Designing a minibinder against a bacterial cupin domain-containing protein

Target sequence: MEPTPQVTHHRWNDMPVDQLSDTIGRRLITGQDMMLAHVYLKKGAIVPRHQHINEQITYILEGALRFHLGDDAGEEVIVRAGEVLCIPSNVWHQAEALEDTLDVDVFSPPRQDWLDGSDAYLRQK

Starting binder, 83 residues: GLSPEERERERQKREYERQFENEMRALEREMRARGMSEEAFAKYAAIIREQFYRYLYGNGIPTERQVELMMRAARRWLERALQ

Co-folded model of the target and the binder:
């Protein structure tokens, strides 16, 4: 049985940062149908090429990300502060932070691999 | 042994697995009727199954709504492939 949805209020600064690697940190807020994330990338950080079923809307609040999109990674888009990129389900993508970046991502459905920590492609050791 | 709660979670996972596979069979029939080859469907289906089973057997049991959203996303992806 699904839990009853409740109104919740969150402040990003009250939440611990999950430090995924030396260059990438993240905070997550998850509803029933969607996930909202803050992703903190240092200049030069690489999000490796990947795909996922979740539809993604990326809104850059600070900095800039260079994306390479699609099956052959041939389409390049630089998404700067104030700009938005919509990535449909299972479109291959990778990103490089061109400067220190605050990236806001919305996913639907929520990223289960981010919730259970099985997102090895983002975690360095 | 499994606690009563653990047994119920296992039962729910199996129920969602059966539901998912029924929907995949229906989706295959539809996409094949619309011109997708058996080989093409199999390629997409393998990826969709991996994504679904990773979700189903992760640390939590998905809600019925989350399963529905995943199936809708899978259909949208297959629709793009038909174009």
């Amino acid at each position: 049985m699904e839990p009853t949805p409740q109104v919740t209020h969150h402040r990003w600064n009250d939440m611990p940062v999950d430090q995924l690697s030396d260059t990438i940190g993240r905070r997550l807020i998850t509803g029933q149908d969607m996930m909202l994330a803050h992703v903190y990338l240092k200049k030069g950080a690489i999000v490796p090429r990947h795909q996922h079923i979740n539809e993604q809307i990326t809104y850059i609040l600070e900095g800039a990300l260079r994306f390479h999109l699609g099956d052959d990674a041939g389409e390049e888009v630089i998404v700067r502060a104030g700009e938005v990129l919509c990535i449909p389900s299972n479109v291959w993508h990778q990103a490089e932070a061109l400067e220190d970046t605050l990236d806001v991502d919305v996913f639907s459905p929520p990223r289960q691999d981010w919730l259970d920590g099985s997102d090895a492609y983002l975690r360095q050791k | 042994g499994l606690s009563p709660e653990e047994r119920e979670r296992e039962r729910q996972k199996r129920e969602y697995e059966r539901q998912f596979e029924n929907e995949m069979r229906a989706l295959e029939r539809e996409m094949r009727a619309r011109g997708m080859s058996e080989e093409a469907f199999a390629k997409y289906a393998a990826i969709i199954r991996e994504q679904f089973y990773r979700y189903l057997y992760g640390n939590g049991i998905p809600t019925e709504r989350q399963v529905e959203l995943m199936m809708r996303a899978a259909r949208r992806w297959l629709e793009r492939a038909l174009q």

The target site is mostly loop, including Asp33, Ile53, Ser89, Asn90 and Pro109, with a helical stretch carrying Gln112, Asp113 and Asp116. The binder meets it mainly through its second and third helices. All structures and outcomes here are computed predictions, unverified by experiment. Each round mutates the baseline, the best design so far.

Round 1. The binder with Q51P and R80M is a weaker predicted hit than the baseline. Binder Gln51, in helix 2, hydrogen-bonds to target Asn90, and binder Arg80, in helix 3, to the backbone of target Ser89. Neither new side chain can donate such a bond, and proline may disturb the helix. The variant has no reliable placement on the target.

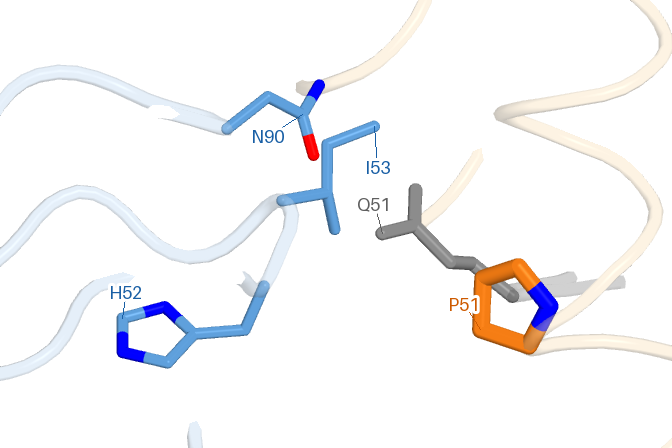
Q51P near target His52, Ile53 and Asn90, with the old side chain gray, the new orange and the target blue. In every panel, a dashed line is a polar contact in that particular model; the text goes by what most predictions agree on, which may be fewer bonds.

Round 2. Predicted affinity after Q51E and A74E stands below the baseline's. Glutamate lacks the amide donor that binder Gln51 can offer target Asn90, and replacing Ala74 in helix 3 may bring charge beside hydrophobic target Ile53. The binding geometry is too uncertain to confirm either explanation.

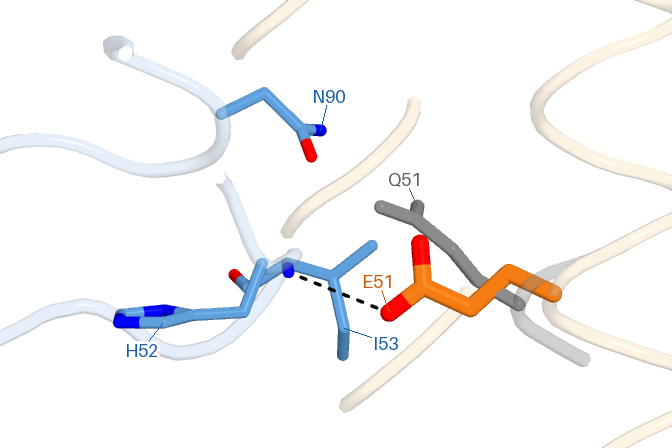
Q51E with target His52, Ile53 and Asn90.

Round 3. By the model's reckoning, the N59G and M70F variant binds more strongly than the baseline. In the binder's loop, Gly59 gives up asparagine's packing and hydrogen bond with target Asp116. In helix 3, Phe70 rests against target Ile53, which methionine only grazed. That hydrophobic contact may outweigh the loss, though the mutations are not separated. Both carry forward.

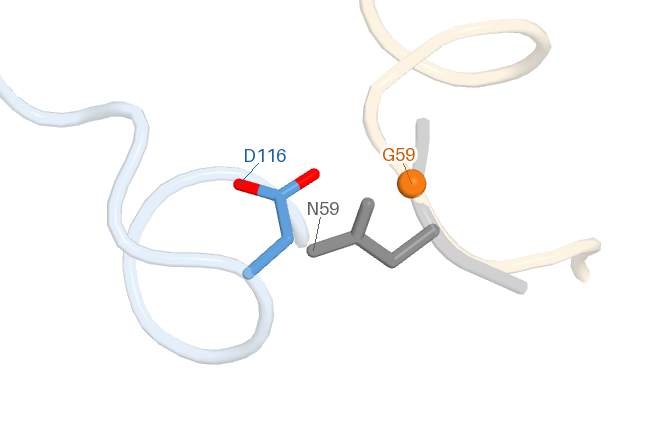
N59G beside target Asp116.

Round 4. When Y55K, R65E and W77Y are applied, contact with the target should weaken sharply. In the baseline, binder Tyr55 lies against target Gln112, Arg65 forms a salt bridge with target Asp33, and Trp77 covers target Asn90. Reversing the charge at 65 plausibly brings repulsion, but the variant cannot be placed with confidence.

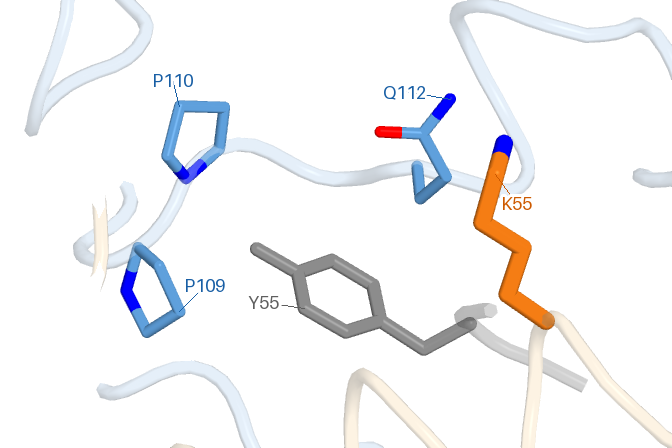
Y55K with target Pro109, Pro110 and Gln112.

Round 5. The binder with A74L and R76S is a much weaker predicted hit. Both positions lie in helix 3, where Ala74 brushes target Ile53 and Arg76 brushes target Glu55. Crowding or lost charge attraction could matter, but no dependable arrangement emerges, and such faint contacts hardly explain the drop.

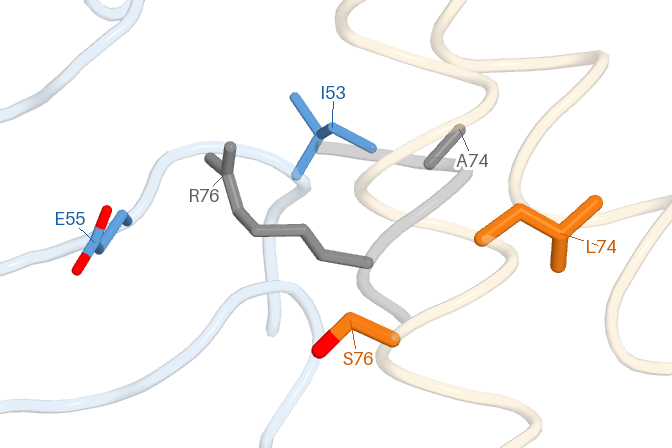
R76S and A74L with target Ile53 and Glu55.

Round 6. Predicted affinity after A74I, W77S and R80N falls below the baseline's. Binder Ile74 gains packing with target Ile53, and Ser77 hydrogen-bonds to target Asn90. However, the tryptophan's broad face is gone, Asn80 loses the bond to target Ser89, and binder Leu69 leaves target Pro109. The new contacts apparently cannot compensate.

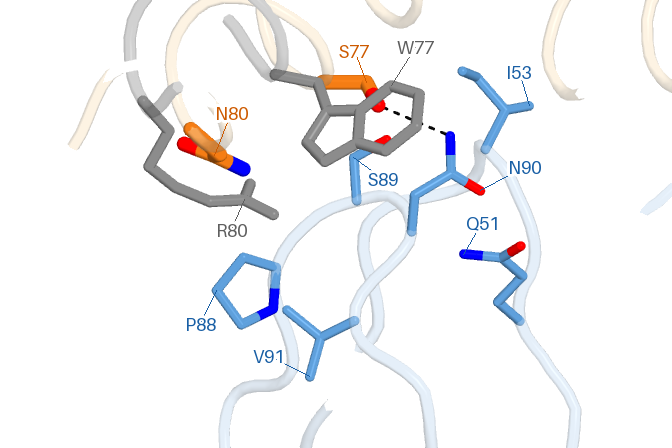
W77S and R80N with target Ile53, Ser89, Asn90 and neighbors.

Round 7. The Y55D and Q66W variant is modelled as a stronger binder than the baseline. In helix 3, Gln66 bonded to the backbone of target Gln32; Trp66 instead lies against target Pro109 and Gln112 and bonds to the Pro110 backbone. Tryptophan suits this patch, offering both a flat ring and a hydrogen-bond donor. Binder Asp55 keeps contact with target Gln112, despite nearing like-charged Asp113, and binder Trp77 adds packing with target Ser89. Both mutations are kept.

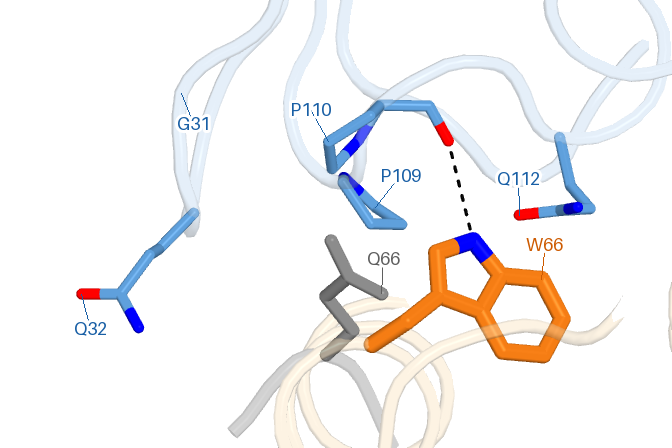
Q66W with target Gln32, Pro109, Pro110, Gln112 and nearby Gly31.

Round 8. With P62K, E68Q and F70M applied, binding should weaken greatly. Binder loop position 62 still meets target Gln112, position 70 still meets target Ile53, and 68 has no lasting contact either way. Although two hydrogen bonds appear elsewhere, binder Trp66 loses its Pro109 packing and Pro110 bond on the target. Removing the rigid proline or the phenylalanine ring may unseat it.

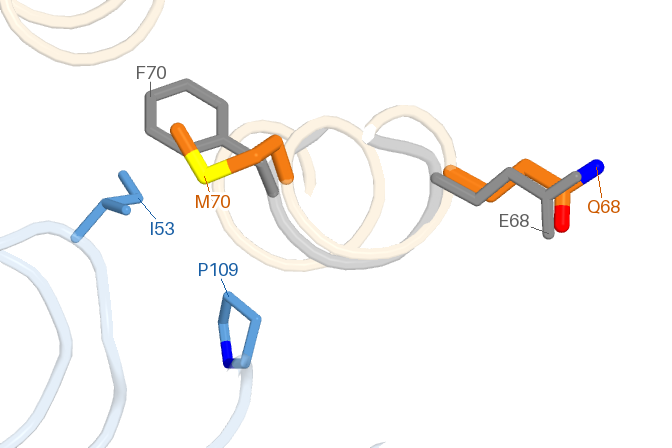
F70M and E68Q with target Ile53 and Pro109.

Round 9. The binder with K13R, E38P and E68Q is a stronger predicted hit. These positions, one in each helix, make no sustained contact with the target before or after, so contacts do not explain the gain. All three enter the baseline. E68Q is evidently tolerable here, which casts suspicion on its partners in round 8.

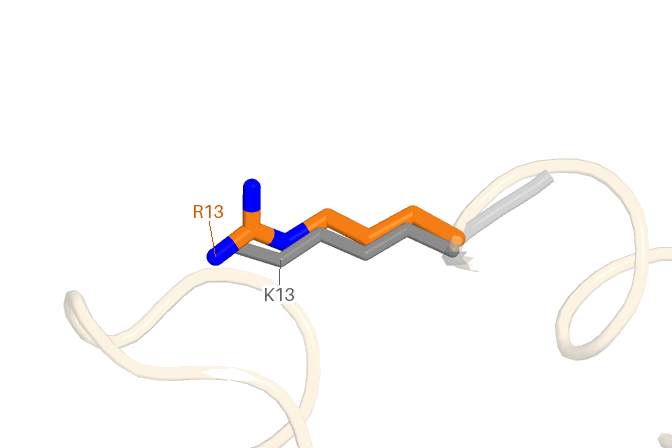
K13R, with no target residue close enough to draw.

Round 10. Computed affinity after L69S and A73M stands below the baseline's. In helix 3, Ser69 retains leucine's contact with target Pro109 but loses Asp33. Met73 presses against target Ser108 and Pro109, where alanine made only glancing contact. Added bulk at 73 does not seem to replace the leucine.

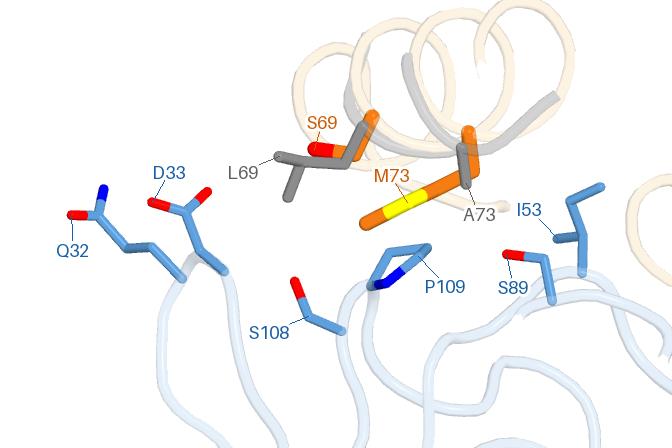
A73M and L69S with target Asp33, Ser108, Pro109 and neighbors.

Round 11. By the model's reckoning, the Q51Y, E64Y and R80K variant binds far more weakly. Binder position 64 had no regular target partner, but the other mutations replace the residues bonded to target Asn90 and Ser89. Tyrosine and lysine can donate hydrogen bonds, perhaps with the wrong reach here; the modelled complex is too uncertain to tell.

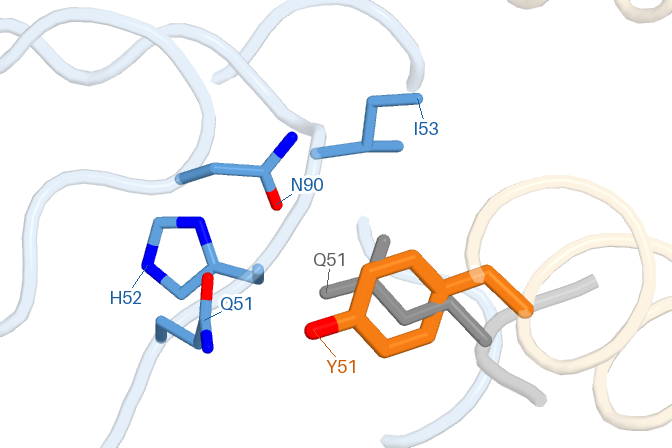
Q51Y with target Gln51, His52, Ile53 and Asn90.

Round 12. When Q51N, W66Q and W77Y are applied, contact should weaken markedly. The binder's amide facing target Asn90 shortens, the ring over target Pro109 and Pro110 disappears, and the ring spanning target Ile53, Ser89 and Asn90 shrinks. No trustworthy placement results, and the blame cannot be divided.

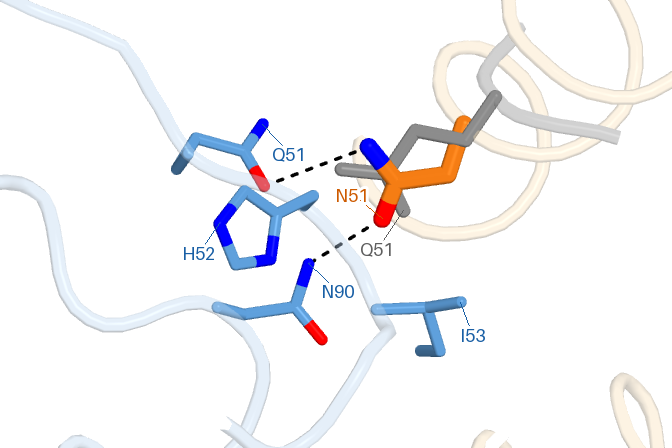
Q51N with target Gln51, His52, Ile53 and Asn90.

Round 13. The binder with A74L and R80Q is a far weaker predicted hit. Neither new residue holds onto the target, so the Ser89 backbone loses its partner. Binder Ala73 settles against target Ile53, while binder Glu64 approaches like-charged target Glu2. Glutamine may be too short to stand in for arginine, though A74L could also contribute.

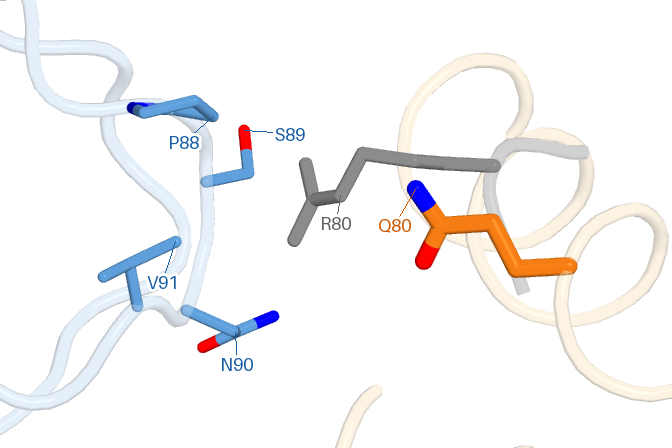
R80Q with target Pro88, Ser89, Asn90 and Val91.

Round 14. Predicted affinity after P62A and W66Q drops far below the baseline's. Binder Ala62 loses proline's contact with target Gln112. Gln66 only skims that residue, without tryptophan's packing and bonding at target Pro109 and Pro110. This reinforces the inference that the patch favors ring-shaped side chains.

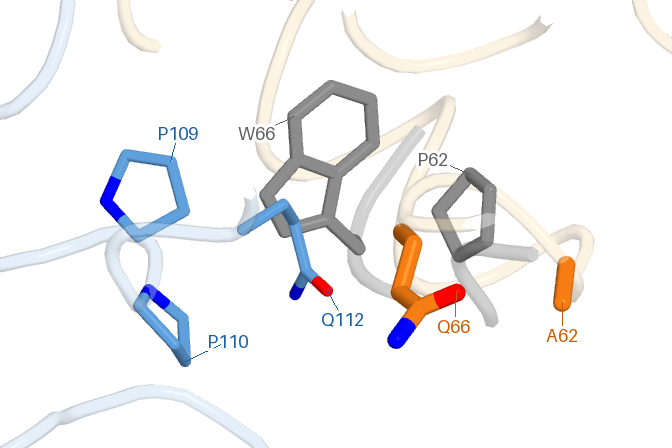
W66Q and P62A with target Pro109, Pro110 and Gln112.

Round 15. The G58A and E64Y variant is modelled as a weaker binder. Binder Gly58 lightly touched target Asp116 and Ser118; Ala58 instead meets target Gln112, which binder Pro62 leaves. Binder Gly59 gains a backbone bond to target Asp116, and position 64 remains unengaged. The added methyl group may shift the loop unfavorably.

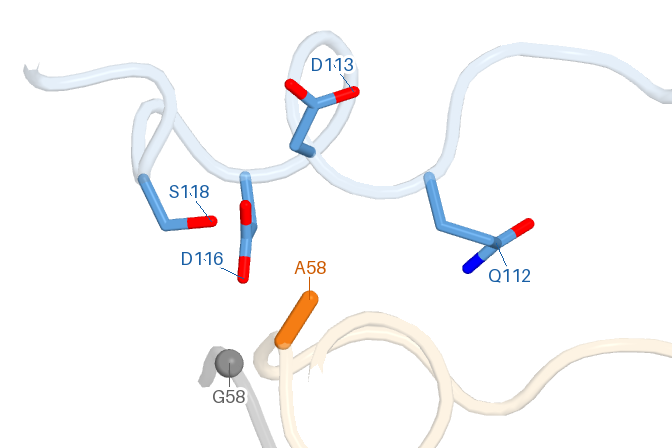
G58A with target Gln112, Asp113, Asp116 and Ser118.

Round 16. With Q51A and R80W applied, contact should weaken. The binder loses its hydrogen bonds to target Asn90 and Ser89, and neither replacement finds a lasting partner. Tryptophan's bulk apparently offers little at this polar edge.

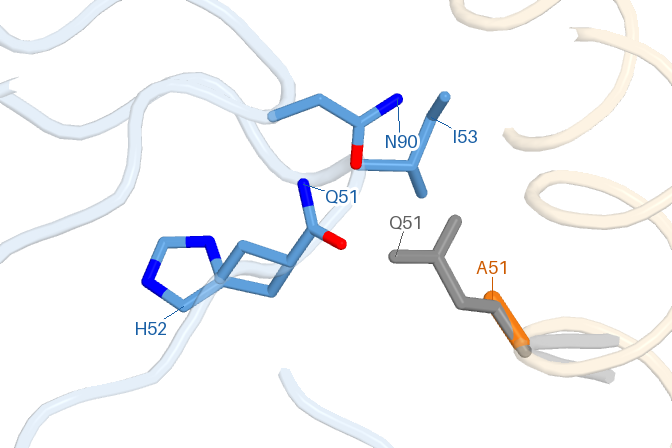
Q51A with target Gln51, His52, Ile53 and Asn90.

The best design comes from round 9 and carries K13R, E38P, Y55D, N59G, Q66W, E68Q and M70F. It has a confidently modelled interface and is predicted to bind far better than the start.

Final sequence: GLSPEERERERQRREYERQFENEMRALEREMRARGMSPEAFAKYAAIIREQFYRDLYGGGIPTERWVQLFMRAARRWLERALQ

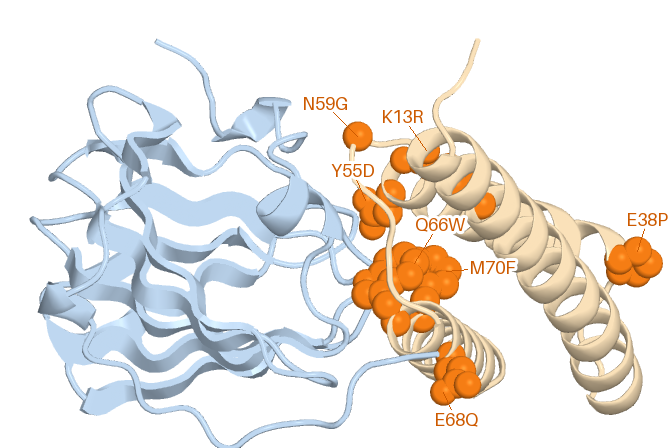
The final complex, target pale blue and binder pale orange, with side chains that differ from the start as orange spheres.

The predictions favor a binder with a largely aromatic contact face: Trp66 on target Pro109, Pro110 and Gln112, Phe70 on target Ile53, and Trp77 across target Ile53, Ser89 and Asn90. Binder Leu69 adds packing at target Asp33 and Pro109, while Pro62 and Asp55 meet target Gln112. Around these, the predictions favor long polar side chains: binder Gln51 for target Asn90, Arg80 for the target's Ser89 backbone, and positive Arg65 for target Asp33.

Because every round combines mutations, individual preferences remain inferences. Still, the predictions argue against replacing binder Gln51, Pro62 or Arg80, shrinking either tryptophan or Leu69, making position 65 acidic, or enlarging Gly58 or Ala74.